# Shaping a nanobody against profilin

The target is profilin from flowering plants (Mesangiospermae).

Target sequence: MSWQTYVDEHLMCDIDGLGLHLAAASIIGLDGSFKPDEITGIITDFAEPGHLAPTGLHLGGVKYMVIQGEPGAVIRGKKGSGGITIKKTGQALVFGIYEEPVTPGQCNMVVERLGDFLIDQGL

Starting nanobody, numbered sequentially along its chain: AVQLQASGGGFVQPGGSLRLSCAASGFTFSKYSMGWFRQAPGKEREFVSAISDIGDSTYYADSVKGRFTISRDNSKNTVYLQMNSLRAEDTATYYCAASPFTIARHESSYKYWGQGTQVTVSS

Predicted structure:
Amino acid sequence: MSWQTYVDEHLMCDIDGLGLHLAAASIIGLDGSFKPDEITGIITDFAEPGHLAPTGLHLGGVKYMVIQGEPGAVIRGKKGSGGITIKKTGQALVFGIYEEPVTPGQCNMVVERLGDFLIDQGL
Amino acid sequence: AVQLQASGGGFVQPGGSLRLSCAASGFTFSKYSMGWFRQAPGKEREFVSAISDIGDSTYYADSVKGRFTISRDNSKNTVYLQMNSLRAEDTATYYCAASPFTIARHESSYKYWGQGTQVTVSS
């Protein structure tokens, strides 16, 4: 199953049958050559928790306030009524972006559920 | 500098077709997903369609599903919107946009925006 299939079926899917969808999603391989400057900052924070807190989490030209995550495993960010969840797996970073009416908890559940599944598959 | 140049708009009768093009420069086009949005006078800008960075997934608003087809040609740095069976309610300025995420449906997740091209559907 390709990264795109995971994005389409598990991240951009209807959330719990409620007719809600994440605002955006990505999966980026950790072994890939495509690491923009924003992604480098995220990878560094996974390795050194707290790296992004002083400057904020920048992704897609948007700045998020870093909020409580799971050190080394999950980074979470907040911006207005929206936010971001980033889950690290063995081979990838899984990104979900939400906006109202999607809640932080719904975004966390969708992203982290896929991330945990990928980890169980050795990915 | 980043540019998204939308073109192909014009006047068309109901039931007619138009093909919009959006030529991109100043960024690595193949790393960005692309979207089309539209705004009619007095209305909020709304999502129309999106295509993943490599073109293997497409998304459509319910109001255009089955009538519009998004495609991209990464060798030409261009995204297209084929609009068939046009209706009066499709009259709007159409904007192309680029997102650093694999896919995005919400305008807040798009980083670069074109100037728009006018589509007018009238008897």

All structures and binding effects described here are predicted by computation rather than measured in a laboratory.

## CDR3 and the target's strands

Q: Predict the outcome of S109W, in CDR3, on complex formation with the target.

A: Complex formation is predicted to be strongly disfavoured relative to the starting design. Binder Ser109 only grazes target Ala23, Ala24 and Ile97, and with tryptophan no reliable complex emerges. The large indole probably lacks room.

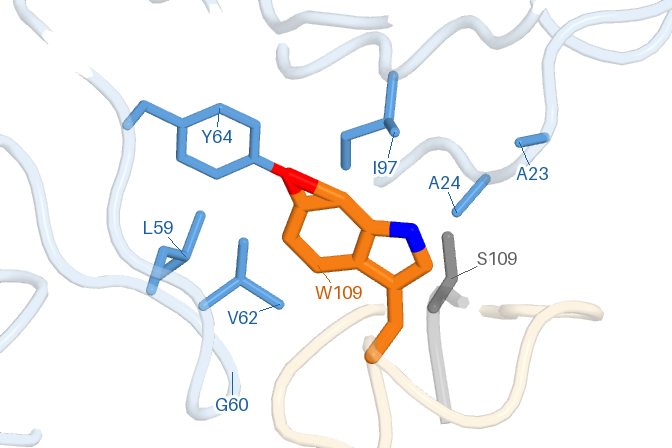
S109W near target Ala23, Ala24 and Ile97, with the old side chain gray, the new one orange and target residues blue. The close-ups each come from a single predicted structure, whose polar contacts are dashed; the description keeps to bonds found in a majority of the models.

Q: Do F101I and A104F together strengthen binding?

A: No, predicted binding gets much weaker. Binder Phe101 rests against target Ala24, Leu59 and Ile97, a hydrophobic patch, and binder Ala104 also meets target Ala24. The variant cannot be placed with confidence, and the pairing leaves each substitution's share unknown.

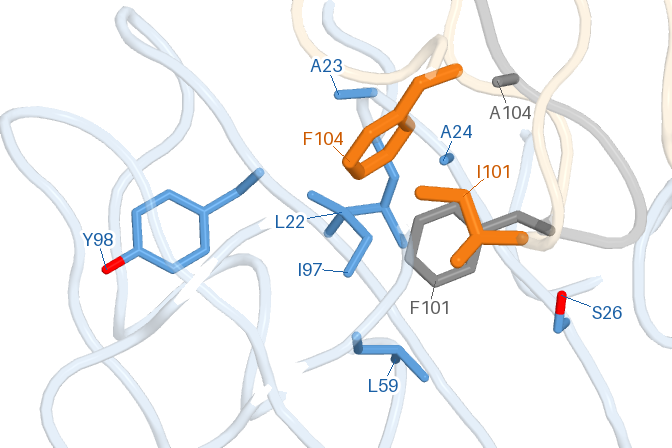
F101I and A104F laid onto the earlier pose, near target Ala24, Leu59 and Ile97.

Q: Evaluate F101I with R105Y: better binder, worse binder, or equivalent?

A: A far worse binder is predicted. Binder Arg105 lies against target Met12 and makes a backbone hydrogen bond with target Ala23, whereas the variant's contacts are uncertain. F101I is common to both pairs, but neither isolates it.

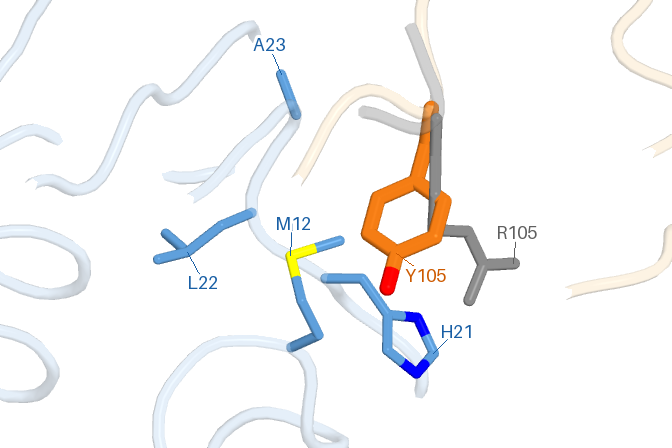
R105Y laid onto the earlier pose, near target Met12, His21 and Ala23.

## CDR2 and the N-terminal helix

Q: Does the S57W variant hold on to the target more tightly?

A: Seemingly not; its modelled grip loosens. Binder Ser57 hydrogen-bonds to Gln4 and Asp8 on the target's helix. Tryptophan replaces a small hydroxyl with bulk, which likely suits this polar spot poorly, and no clear binding arrangement remains.

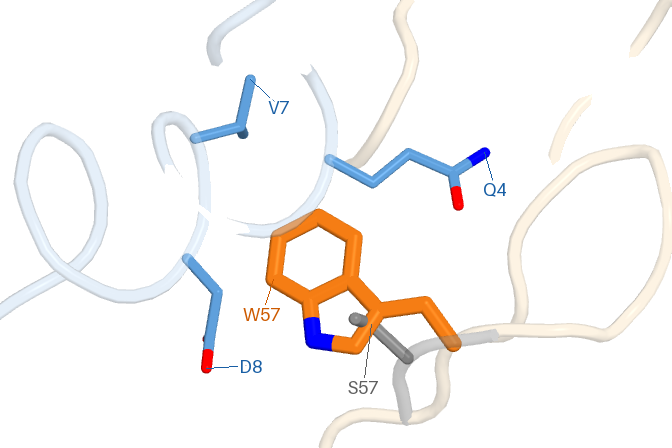
S57W beside target Gln4, Val7 and Asp8.

## The middle and base of CDR3

Q: Does A104G compromise recognition of the target?

A: Yes, recognition is predicted to suffer. Binder Ala104 sits against target Ala24, and with glycine the complex becomes uncertain. Losing the methyl group may both remove a small hydrophobic contact and make the loop more flexible.

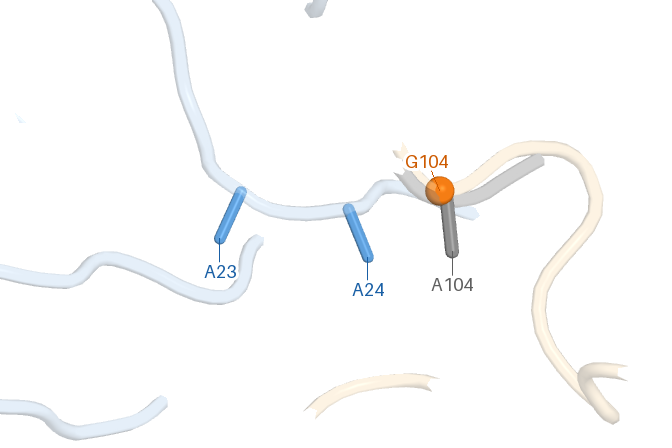
A104G beside target Ala23 and Ala24.

Q: Would the I103P variant bind less well than the current lead?

A: Yes, it is expected to bind far less well. Binder Ile103 touches target Met12 and pairs its backbone with target Ala25. Proline lacks an amide hydrogen and restricts backbone shape, so it plausibly disrupts that pairing. The variant has no dependable placement.

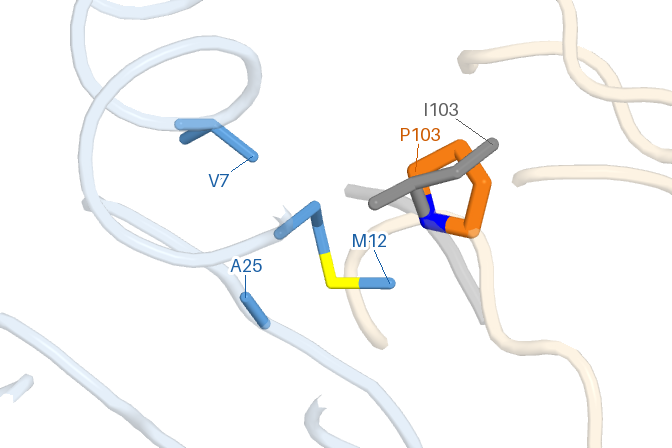
I103P laid onto the earlier pose, near target Val7, Met12 and Ala25.

Q: Predict the outcome of K111Q on complex formation.

A: Complex formation is predicted to be favoured, and this variant becomes the current lead. Binder Lys111 leans on Gly60 in a target loop, while glutamine only brushes target Gly60 and Gly61. These lighter contacts do not explain the gain, though removing a charge that is costly to shield from water might.

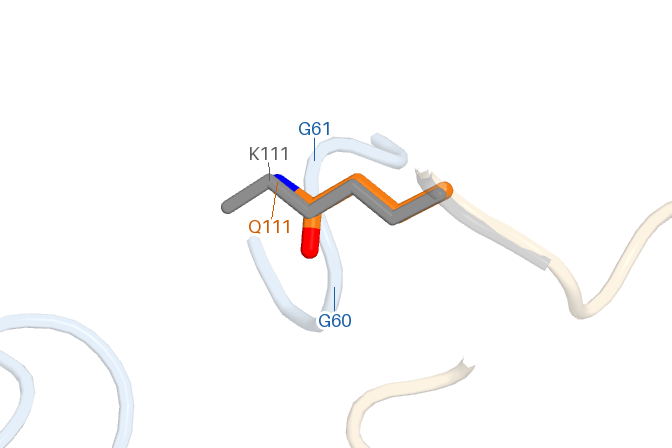
K111Q beside target Gly60 and Gly61.

Q: Does F101V strengthen binding of the current lead?

A: No, computed binding gets much weaker. Binder Phe101 spans target Ala24, Leu59 and Ile97, but valine yields no trustworthy complex. Although hydrophobic, it is probably too short to cover the patch, a reading consistent with both variants containing F101I.

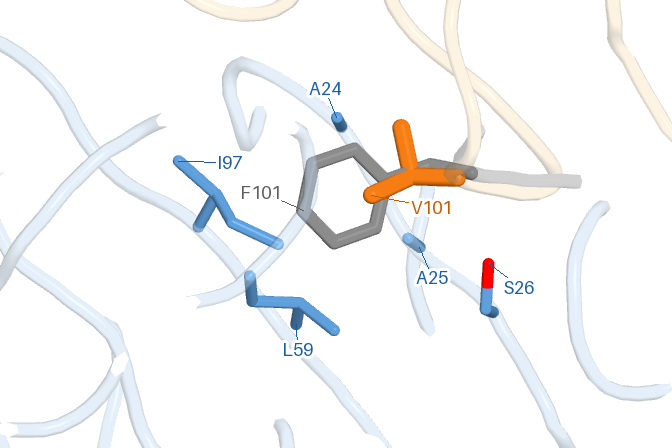
F101V laid onto the earlier pose, near target Ala24, Leu59 and Ile97.

Q: Evaluate R105Y as a single substitution: better binder, worse binder, or equivalent?

A: A much worse binder is predicted, even with binder Phe101 intact. In the current lead, Arg105 lies along target Met12 and His21 and bonds to the backbone of target Ala23. Tyrosine leaves the interface unresolved, perhaps because a rigid ring cannot follow the path of arginine's flexible chain.

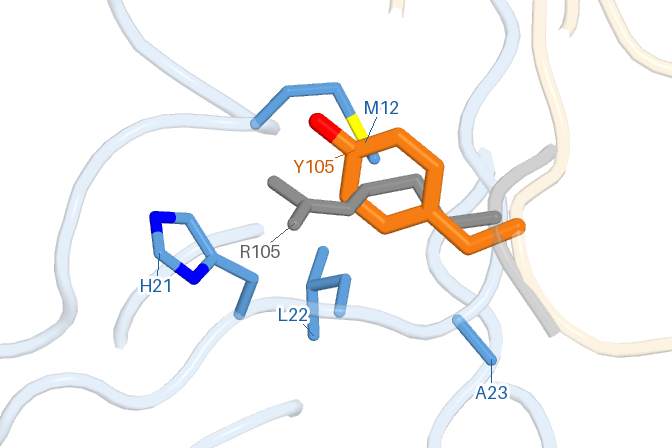
R105Y beside target Met12, His21 and Ala23.

Q: Does the S109L variant hold on to the target more tightly?

A: Seemingly not; its predicted grip loosens sharply. Binder Ser109 lightly touches target Ala23, Ala24 and Ile97. Leucine matches their hydrophobic chemistry yet gives no reliable fit, suggesting, as with tryptophan, that space is limiting.

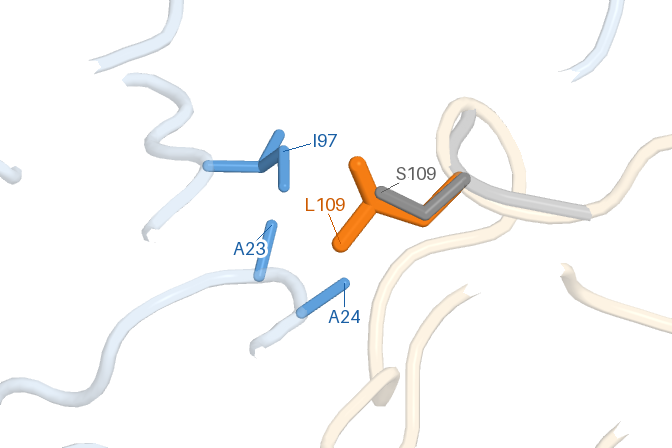
S109L laid onto the earlier pose, near target Ala23, Ala24 and Ile97.

## Around target Gln4 and Ser26

Q: Does S52K, in CDR2, compromise recognition of the target?

A: Yes, predicted recognition is severely compromised. Binder Ser52 just reaches target Gln4, and the lysine variant's position on the target is uncertain. A long, charged side chain may be hard to accommodate beside the helix.

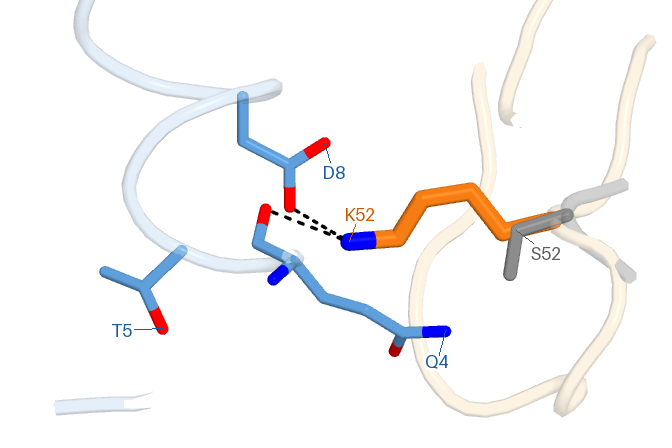
S52K beside target Gln4, Thr5 and Asp8.

Q: Would the T102G variant, altered in CDR3, bind less well than the current lead?

A: Yes, far less well, according to the prediction. Binder Thr102 pairs its backbone with target Ala25 and both touches and hydrogen-bonds to target Ser26. With glycine there is no well-defined complex, probably because the side-chain contacts vanish and the backbone loosens.

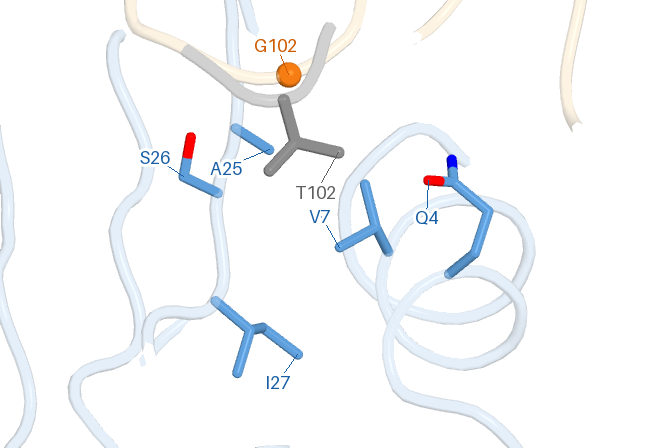
T102G laid onto the earlier pose, near target Ala25 and Ser26.

Q: Predict the outcome of I54T, in CDR2, on complex formation.

A: Complex formation is predicted to be favoured, so I54T joins K111Q in the current lead. Binder Ile54 has no lasting target contact, while threonine grazes target Gln4. Elsewhere, binder Pro100 and Phe101 gain contact with target Phe34, and binder Asp56 loses contact with target Gln4. A smaller, polar residue may suit this edge, or the benefit may be indirect.

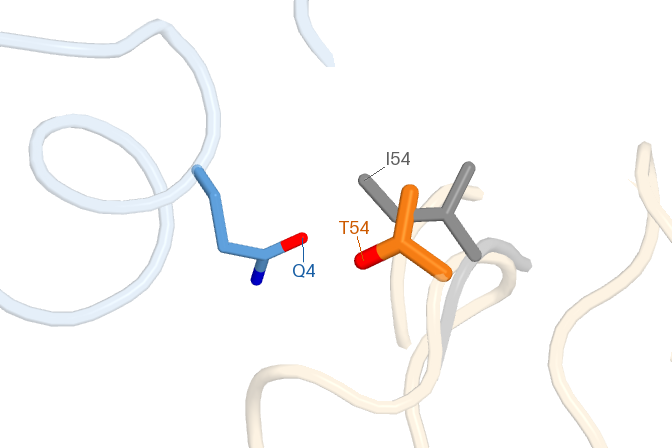
I54T beside target Gln4.

## CDR3 from target Met12 to Glu99

Q: Do I103F and Q111R together strengthen binding?

A: No, modelled binding gets far weaker. In the current lead, Ile103 meets target Met12 and the backbone of target Ala25, while binder Gln111 rests on target Gly60. The variant cannot be positioned reliably. The ring may crowd the interface, or the restored positive charge may hurt, but the two effects are not separated.

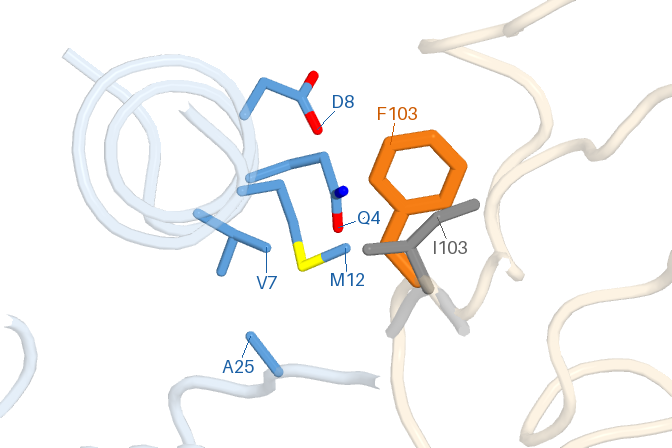
I103F beside target Val7, Met12 and Ala25.

Q: Evaluate S109Y: better binder, worse binder, or equivalent?

A: A far worse binder is predicted. Where binder Ser109 only skims the surface, tyrosine presses against target Ala23, Ala24, Val62, Ile97 and Glu99. It also hydrogen-bonds to that glutamate, while binder Ser108 loses its own bond to it. The added contacts do not explain the result, but alongside tryptophan and leucine, it suggests that bulk here strains the loop's fit.

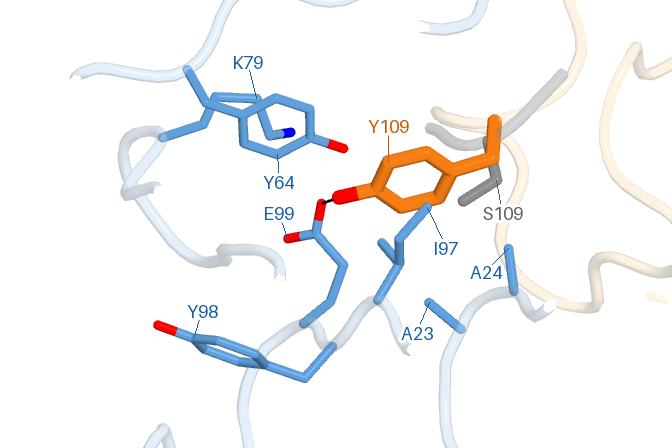
S109Y beside target Ala23, Ala24, Ile97 and Glu99.

Q: Does the variant with K31T in CDR1 and S108R in CDR3 hold on more tightly?

A: Seemingly yes; predicted binding improves, and both substitutions enter the current lead. Binder Ser108 hydrogen-bonds to target Glu99, whereas arginine forms a salt bridge and keeps close contact with it. Binder position 31 has no persistent target contact in either design. The charge pairing is a plausible explanation, but neither substitution is tested alone.

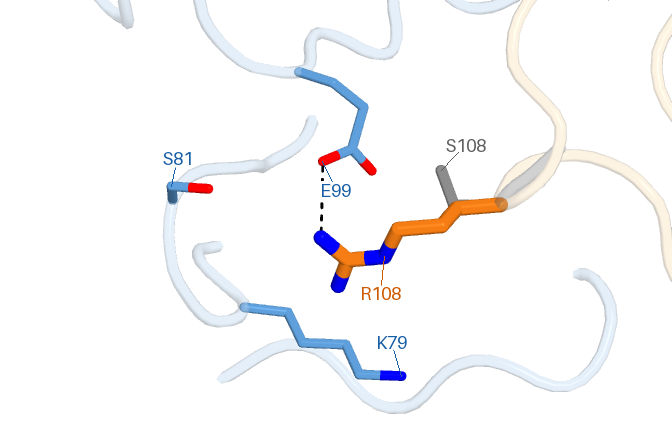
S108R beside target Lys79, Ser81 and Glu99.

## CDR2 beside target Gln4

Q: Does S52D compromise recognition of the target?

A: Yes, recognition is predicted to suffer greatly. The light touch of binder Ser52 on target Gln4 gives way to an uncertain complex. Since lysine also fares badly, the trouble is probably added size or charge of either sign.

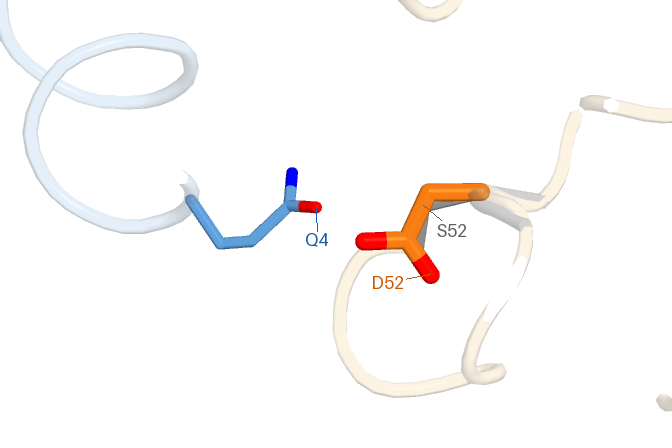
S52D laid onto the earlier pose, near target Gln4.

## The whole interface

The best design carries K31T, I54T, S108R and K111Q. It has a confidently modelled interface and is predicted to bind far better than the starting nanobody.

Final sequence: AVQLQASGGGFVQPGGSLRLSCAASGFTFSTYSMGWFRQAPGKEREFVSAISDTGDSTYYADSVKGRFTISRDNSKNTVYLQMNSLRAEDTATYYCAASPFTIARHERSYQYWGQGTQVTVSS

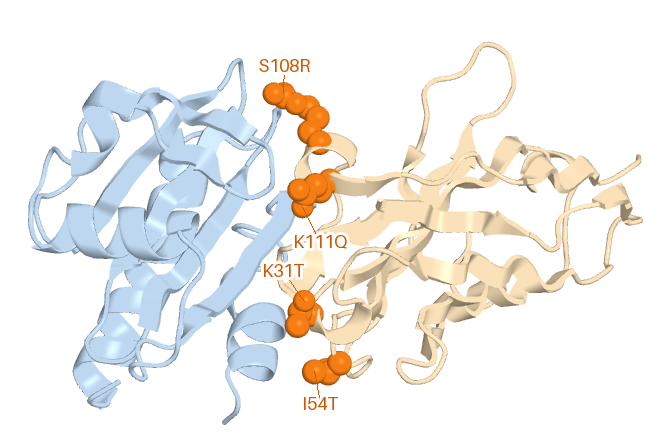
The final complex, with the target pale blue, the binder pale orange and side chains that differ from the start as orange spheres.

The predictions favour a CDR3 whose backbone pairs with the target's strand, with binder Thr102 and Ile103 bonding to target Ala25, and binder Arg105 and His106 to target Ala23. Along this binder loop, they favour an aromatic Phe101 over the hydrophobic patch, a hydroxyl-bearing Thr102 at target Ser26 and a compact Ala104. Aliphatic Ile103 and long, flexible Arg105 cover target Met12.

In CDR2, the modelled interface uses the hydroxyl-bearing Ser57 and Tyr59 to hydrogen-bond with the target's helix. At the binder's edges, the predictions favour neutral, polar side chains at 54 and 111 and, at least alongside K31T, an arginine at 108 facing target Glu99.

They argue against bulk at binder positions 57 and 109, charge at 52, a shorter side chain at 101, glycine at 102 or 104, proline at 103 and tyrosine at 105. Binder Ser52 and Ser109 appear best left small, since a light contact need not mean there is room to fill.